Biochemist: The target is a TPR repeat protein from Nonomuraea, possibly just one domain of it. Its helices present arginines and acidic residues among leucines and phenylalanines, so how does a binder cover the greasy patches while satisfying the charges beside them? Here are the sequences.

Target: MSPQDLFNHGLQEDGRRPREARRWYLLAIESGHQEAARRAAFNLALIEDEDGRIDEARHWYGRAATPRAMFNLGVLEEGCGNAEAARQWYAKAVESGHPEAAPRAMFNLGLMEDRAGHHARARGHYLMAVGSGHEEAATRARANLEALSEHPA

Starting 63-residue minibinder: MSKEQKRELGRAAKESKDWSPEEQHDYVKAAAERYKEENGLDVDPNEVATIFLAHLPIGRDDD

Computed backbone of the complex, before any changes:
């Protein structure tokens, strides 16, 4: 059975039989095929995240090391109150150039700086999100940029 | 919105991954009304939705 077949079996069971999905994803991770292993680690991390197993989720997102995992690690660390770790993960997602993870991370960095009162930094991140080509992130960033321009500080 | 209210939205978004879109919408709407009552002034429902949606994880890799 190919590494891709192992991953696809995990995906087939995911959402219905999470214990079965875990087993298939673990087999894909152990297969030695880098792409299948990274995709499987990402989906396994989501199972653990949904189950509230934060340390396990962090581990598997880190093993995946994909742009989507970098973004989700940012969200995970922000939810844990670890703002500096979250910024670092979002920055890595931005650096990846991934068409969803990078724009969403640009926007989330903008939100973090905006909440911290660092409006110049927030504006820079929002402008990157506006120019990203990701419709939802650009629309939200544009609205927040407009709000910052009305109340500069 | 207060720092606490924004943090509550982020946590709720993460917990809402298994909610239907309608349940997410209902949560956001209720949160905006609650924050309006707590703050004593209007809370922009679009701001509440923005913070909530920003904290949704990216879903399964199914390509």

Structural biologist: All the structures and effects here are computed predictions for the interface, not measurements. Each trial makes one replacement in the binder and compares it with the baseline, the best design so far.

Biochemist: Would you expect Leu56→Trp to loosen the binder's hold?

Structural biologist: Yes, it is predicted to loosen. Leu56, in the binder's tail loop, hydrogen-bonds through its backbone to the target's Arg104. The tryptophan variant cannot be placed reliably, so I can only infer that the bulky ring disturbs the loop. Leucine stays.

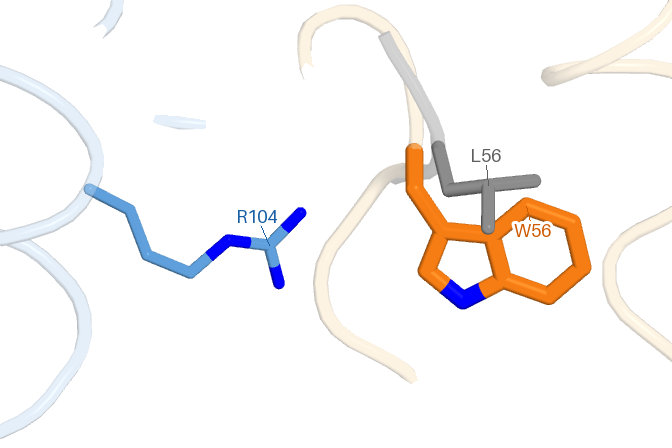
Leu56→Trp beside the target's Arg104, with the old side chain gray, the new one orange and target residues blue. Throughout, dashed lines are the polar contacts of just the one model drawn; only those that persist from model to model count as bonds in the text.

Biochemist: Imagine a version differing only by Asp61→Asn. How would its affinity compare?

Structural biologist: Lower, by prediction. The tail's Asp61 forms salt bridges with the target's Arg39 and Arg68, and a backbone hydrogen bond to its Asn43. Asparagine is similar in shape but neutral, and leaves the binding arrangement uncertain. The charge probably matters between those arginines, and we keep it.

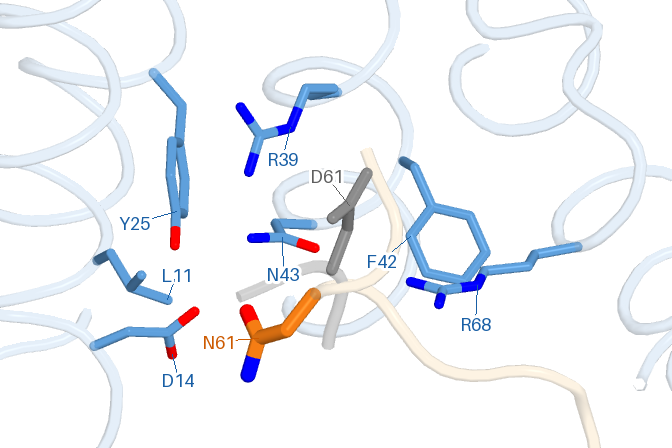
Asp61→Asn laid onto the earlier pose, near the target's Arg39, Asn43 and Arg68.

Biochemist: Does Asp63→Ala do anything to binding?

Structural biologist: Not really, it is modelled as neutral. This terminal residue hydrogen-bonds to the target's Arg39 through its backbone, which alanine does equally. The baseline is unchanged.

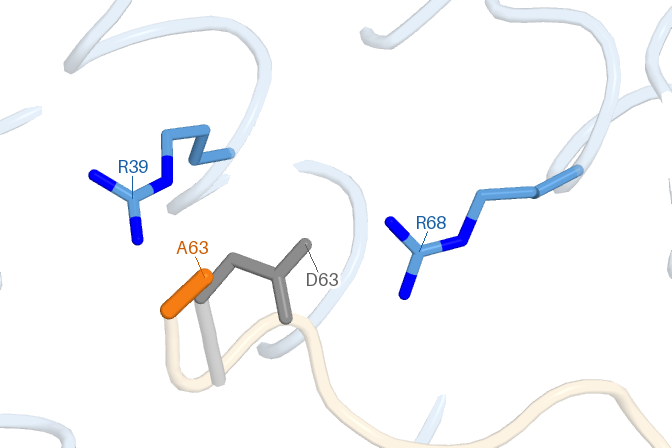
Asp63→Ala with the target's Arg39 and Arg68.

Biochemist: Should Ala54→Pro loosen the hold?

Structural biologist: Yes, the computed hold weakens. Ala54, in the binder's third helix, rests against the target's Phe107 and hydrogen-bonds through its backbone to Asn108. Proline yields no dependable model of the complex, perhaps because its ring and missing amide hydrogen distort the helix. Alanine remains.

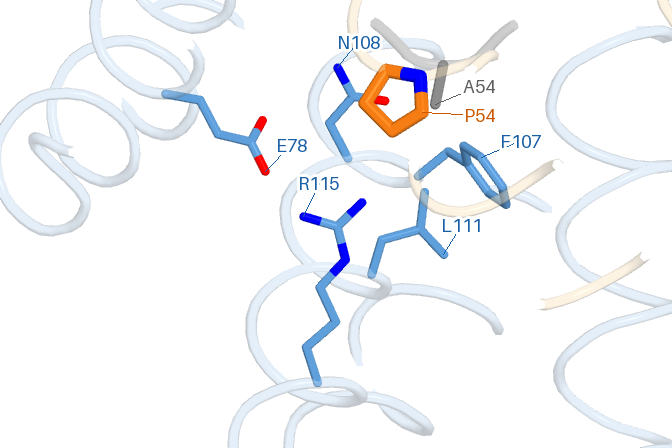
Ala54→Pro near the target's Phe107, Asn108 and Leu111.

Biochemist: Picture the baseline with Ala30→Arg. Where does affinity land?

Structural biologist: Predicted affinity is comparable. Neither residue, on the binder's second helix, makes lasting contact with the target. The binder's Leu53 gains a backbone hydrogen bond to the target's Arg104, without evident benefit, so we stay with alanine.

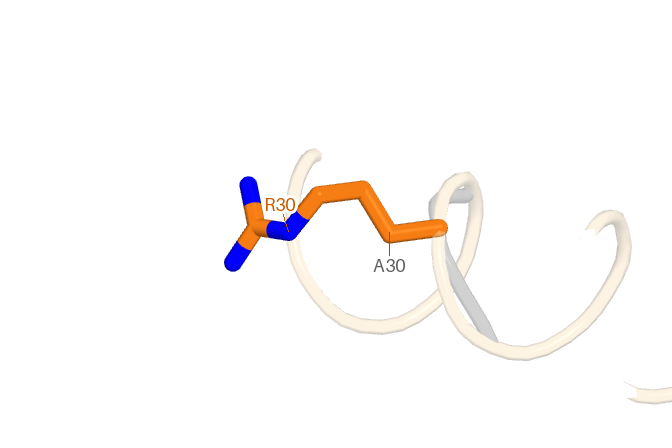
Ala30→Arg, with the old binder laid onto the new pose and no target residue close enough to draw.

Biochemist: Does Arg7→Gln make any difference?

Structural biologist: Hardly any is predicted. This position in the first helix has no consistent target partner, charged or uncharged. The same Leu53 bond appears, and again the baseline stands.

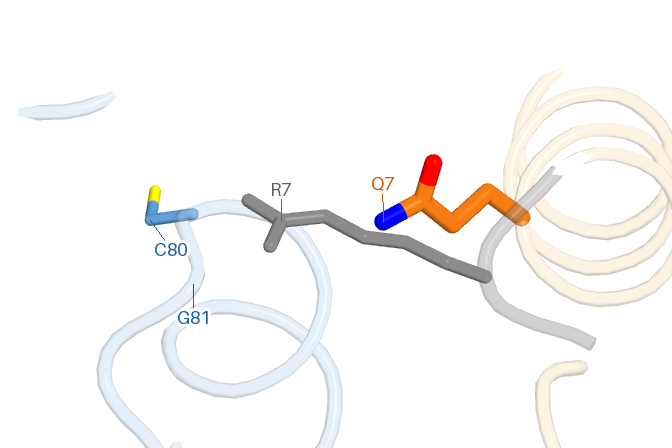
Arg7→Gln with the target's Cys80 and Gly81.

Biochemist: Would Asp18→Val loosen the grip?

Structural biologist: No, it is predicted to tighten it. Neither residue in this loop engages the target. Elsewhere, the binder's Asn46 gains a hydrogen bond to the target's Arg140, and binder Leu53 both lies against and hydrogen-bonds to target Arg104. The effect seems indirect, perhaps through the loop's shape. Val18 joins the baseline.

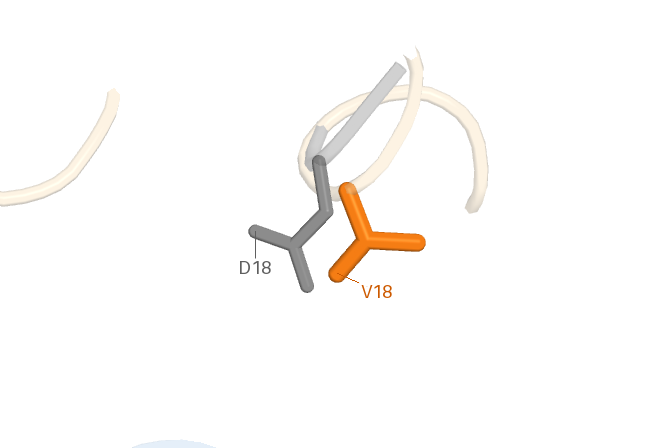
Asp18→Val, with the old binder laid onto the new pose and no target residue within drawing range.

Biochemist: Suppose that new baseline also carries Gln5→Leu. How does it compare?

Structural biologist: Its predicted affinity is much higher, though position 5, in the first helix, has no stable target contact before or after. The binder's Pro21 now meets the target's Glu135 and Glu136, and binder Glu22 meets target Thr139. Meanwhile, binder residues Lys14, Lys17 and Asn46 let go of target residues Asp49, Glu50 and Arg140, respectively.

Leucine favors helices and hydrophobic burial, so it may change how the binder's helices settle, but that is an inference. Leu5 is carried forward.

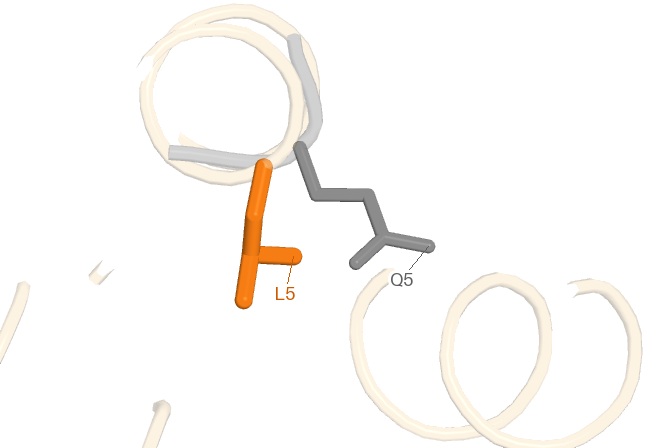
Gln5→Leu, with the old binder laid onto the new pose and no target residue near enough to show.

Biochemist: Does Ile58→Pro affect binding?

Structural biologist: Yes, it greatly weakens predicted binding. Ile58, in the tail, nestles among the target's Arg68, Phe71, Glu100 and Ala101, with a backbone hydrogen bond to Asn72. With proline the binder sits differently, and this residue touches only the target's Phe42. Proline presumably cannot match isoleucine's hydrophobic reach or backbone geometry, so Ile58 stays.

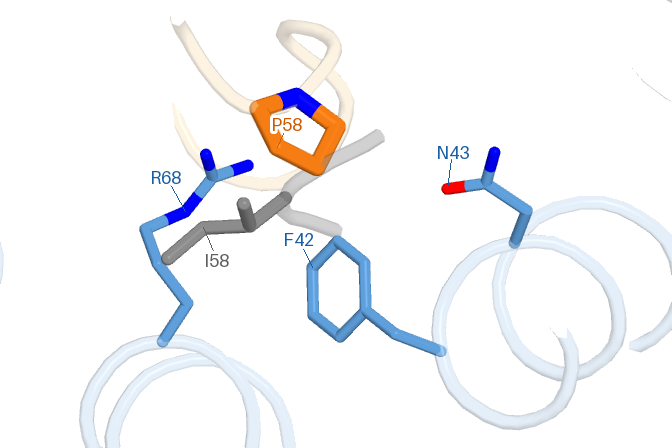
Ile58→Pro, with the old binder laid onto the new pose, near the target's Phe42, Asn43 and Arg68.

Biochemist: Do you expect Ala13→Val to loosen the hold?

Structural biologist: No, the modelled hold tightens. Neither side chain on the first helix steadily touches the target. However, the binder's Thr50 and Pro57 gain contact with the target's Leu111 and Leu46, respectively, while binder Ala54 loses a backbone hydrogen bond to target Arg104. The larger valine may adjust the fold to cover those leucines better. It enters the baseline.

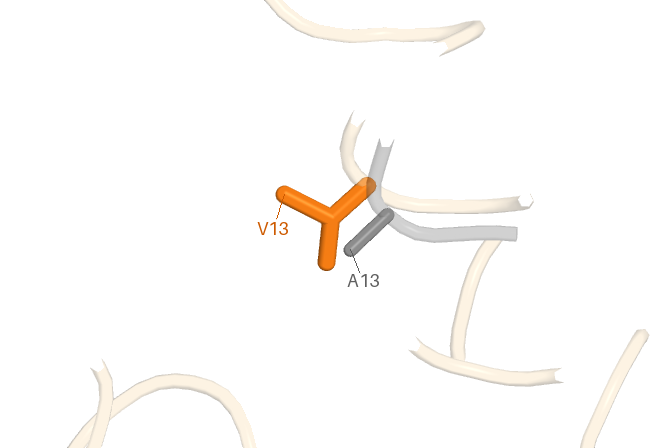
Ala13→Val, with no target residue close enough to draw.

Biochemist: Imagine Leu53→Ile as the only difference. What becomes of affinity?

Structural biologist: It is expected to stay roughly unchanged. Both isomers lean from the third helix onto the target's Arg140, which apparently accepts either branching pattern. We retain leucine.

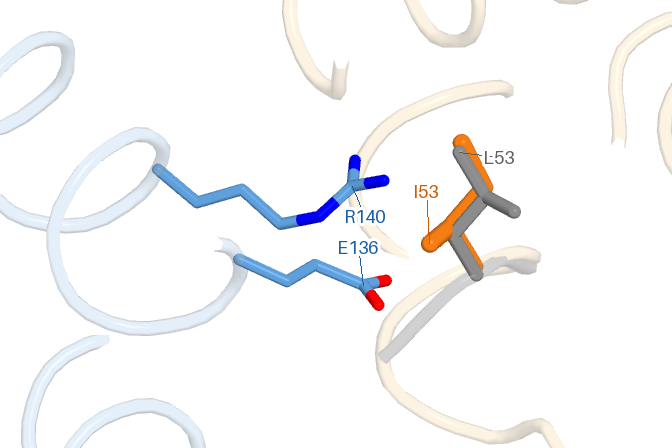
Leu53→Ile beside the target's Glu136 and Arg140.

Biochemist: Does Gln24→Gly change anything?

Structural biologist: Yes, computed binding is far weaker. In this baseline Gln24, on the second helix, hydrogen-bonds to the target's Arg140. Glycine loses that bond, and the binder's Pro21 and Glu22 leave the target's Glu136 and Thr139 patch. New contacts from binder Trp19, Asn46 and Leu53 do not compensate. The missing amide and a floppier helix could both contribute, and Gln24 is kept.

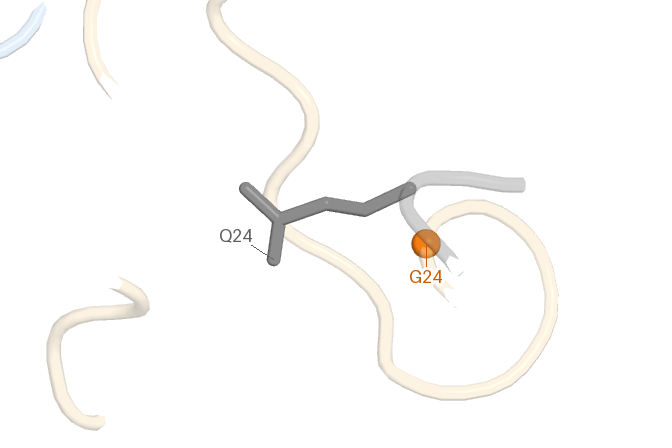
Gln24→Gly, with the old binder laid onto the new pose and no target residue in drawing range.

Biochemist: Would Ala54→Gly loosen the hold?

Structural biologist: Yes, by a wide predicted margin. Glycine preserves the backbone bond to the target's Asn108 but has no methyl group to press against Phe107. Together with the proline result, this suggests the position needs a helix-friendly residue that fits against that ring. Alanine stays.

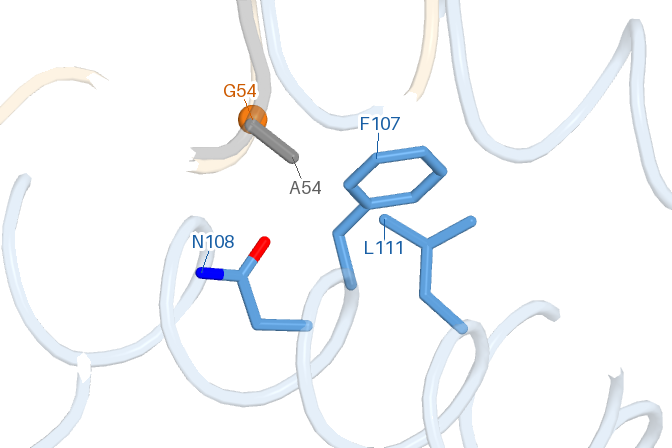
Ala54→Gly with the target's Phe107, Asn108 and Leu111.

Biochemist: Consider a version with Val43→Asp. How would affinity compare?

Structural biologist: It is predicted to be similar. This loop position makes no persistent target contact either way. The binder's Pro57 slips off the target's Leu46 at little apparent cost, and the baseline keeps valine.

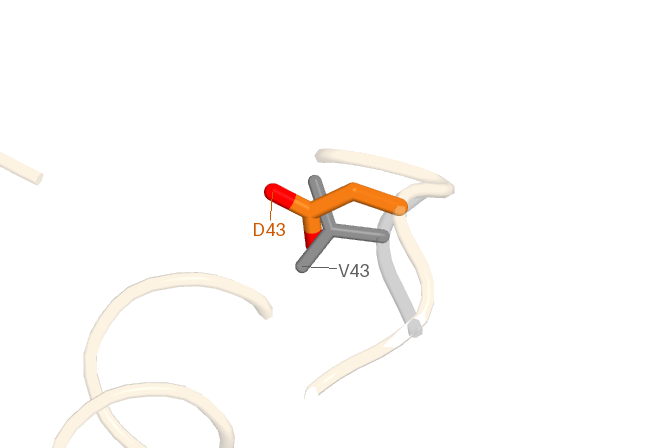
Val43→Asp, with no target residue near enough to draw.

Biochemist: Does Gly59→Leu matter to binding?

Structural biologist: Yes, predicted binding drops sharply. Gly59 only grazes the target's Phe42 and Leu46, and with leucine no trustworthy arrangement emerges. There may be too little room, or the tail may need backbone angles that glycine adopts easily. Glycine remains.

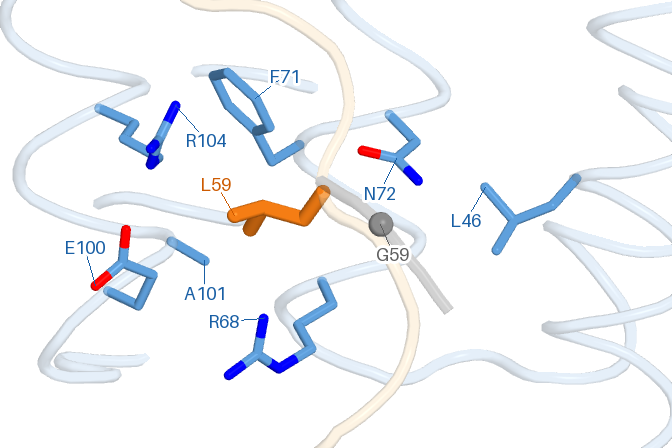
Gly59→Leu among target residues including Leu46, Arg68, Phe71 and Asn72.

Biochemist: Would you expect Asp63→Ser to loosen the hold?

Structural biologist: No, the predicted hold is about the same. In this baseline Asp63 just brushes the target's Arg39, while serine hydrogen-bonds to it. As with alanine, the terminal side chain seems to matter little, so we leave it.

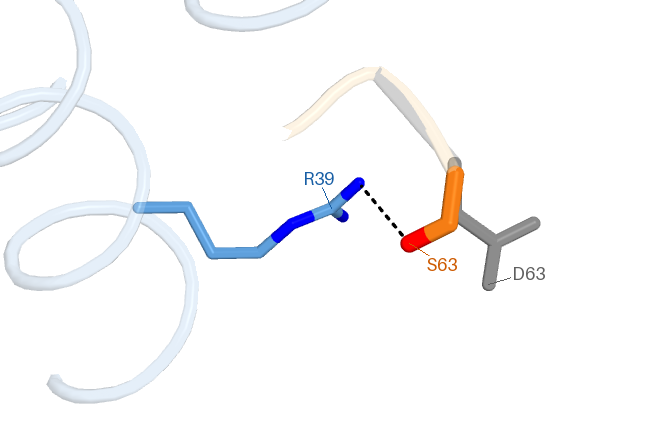
Asp63→Ser beside the target's Arg39.

Biochemist: Which design comes out best overall?

Structural biologist: The one carrying Gln5→Leu, Ala13→Val and Asp18→Val. It is predicted to bind far better than the start, with a confidently modelled interface, although none of those residues steadily contacts the target.

Final binder: MSKELKRELGRAVKESKVWSPEEQHDYVKAAAERYKEENGLDVDPNEVATIFLAHLPIGRDDD

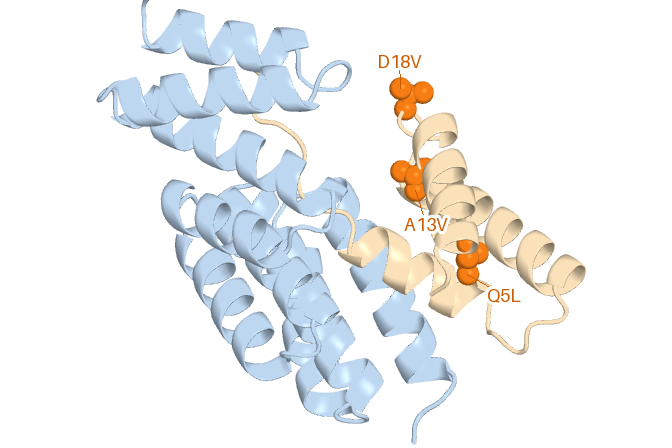
The whole final complex, with the target pale blue, the binder pale orange and side chains that differ from the start as orange spheres.

Biochemist: So what does this target want from a binder?

Structural biologist: The predictions favor a tail with branched, hydrophobic Ile58 against the target's Phe71, a glycine at 59, and negatively charged Asp61 between the target's Arg39 and Arg68. The binder's Arg60 pairs with the target's Asp14 and Glu50, though no trial tests it.

On the helices, they favor small Ala54 against the target's Phe107, and polar Gln24 and either leucine or isoleucine at 53 against its Arg140. Also untested, binder Pro21 and Glu22 meet target Thr139, binder Thr50 covers target Leu111, and binder His55 hydrogen-bonds to target Glu78. Away from the interface, leucine at 5 and valines at 13 and 18 appear to help indirectly, while binder positions 7, 30, 43 and 63 tolerate the replacements tried.

The predictions argue against proline at 54 or 58, glycine at 24 or 54, added bulk at 56 or 59, and removing the charge at 61.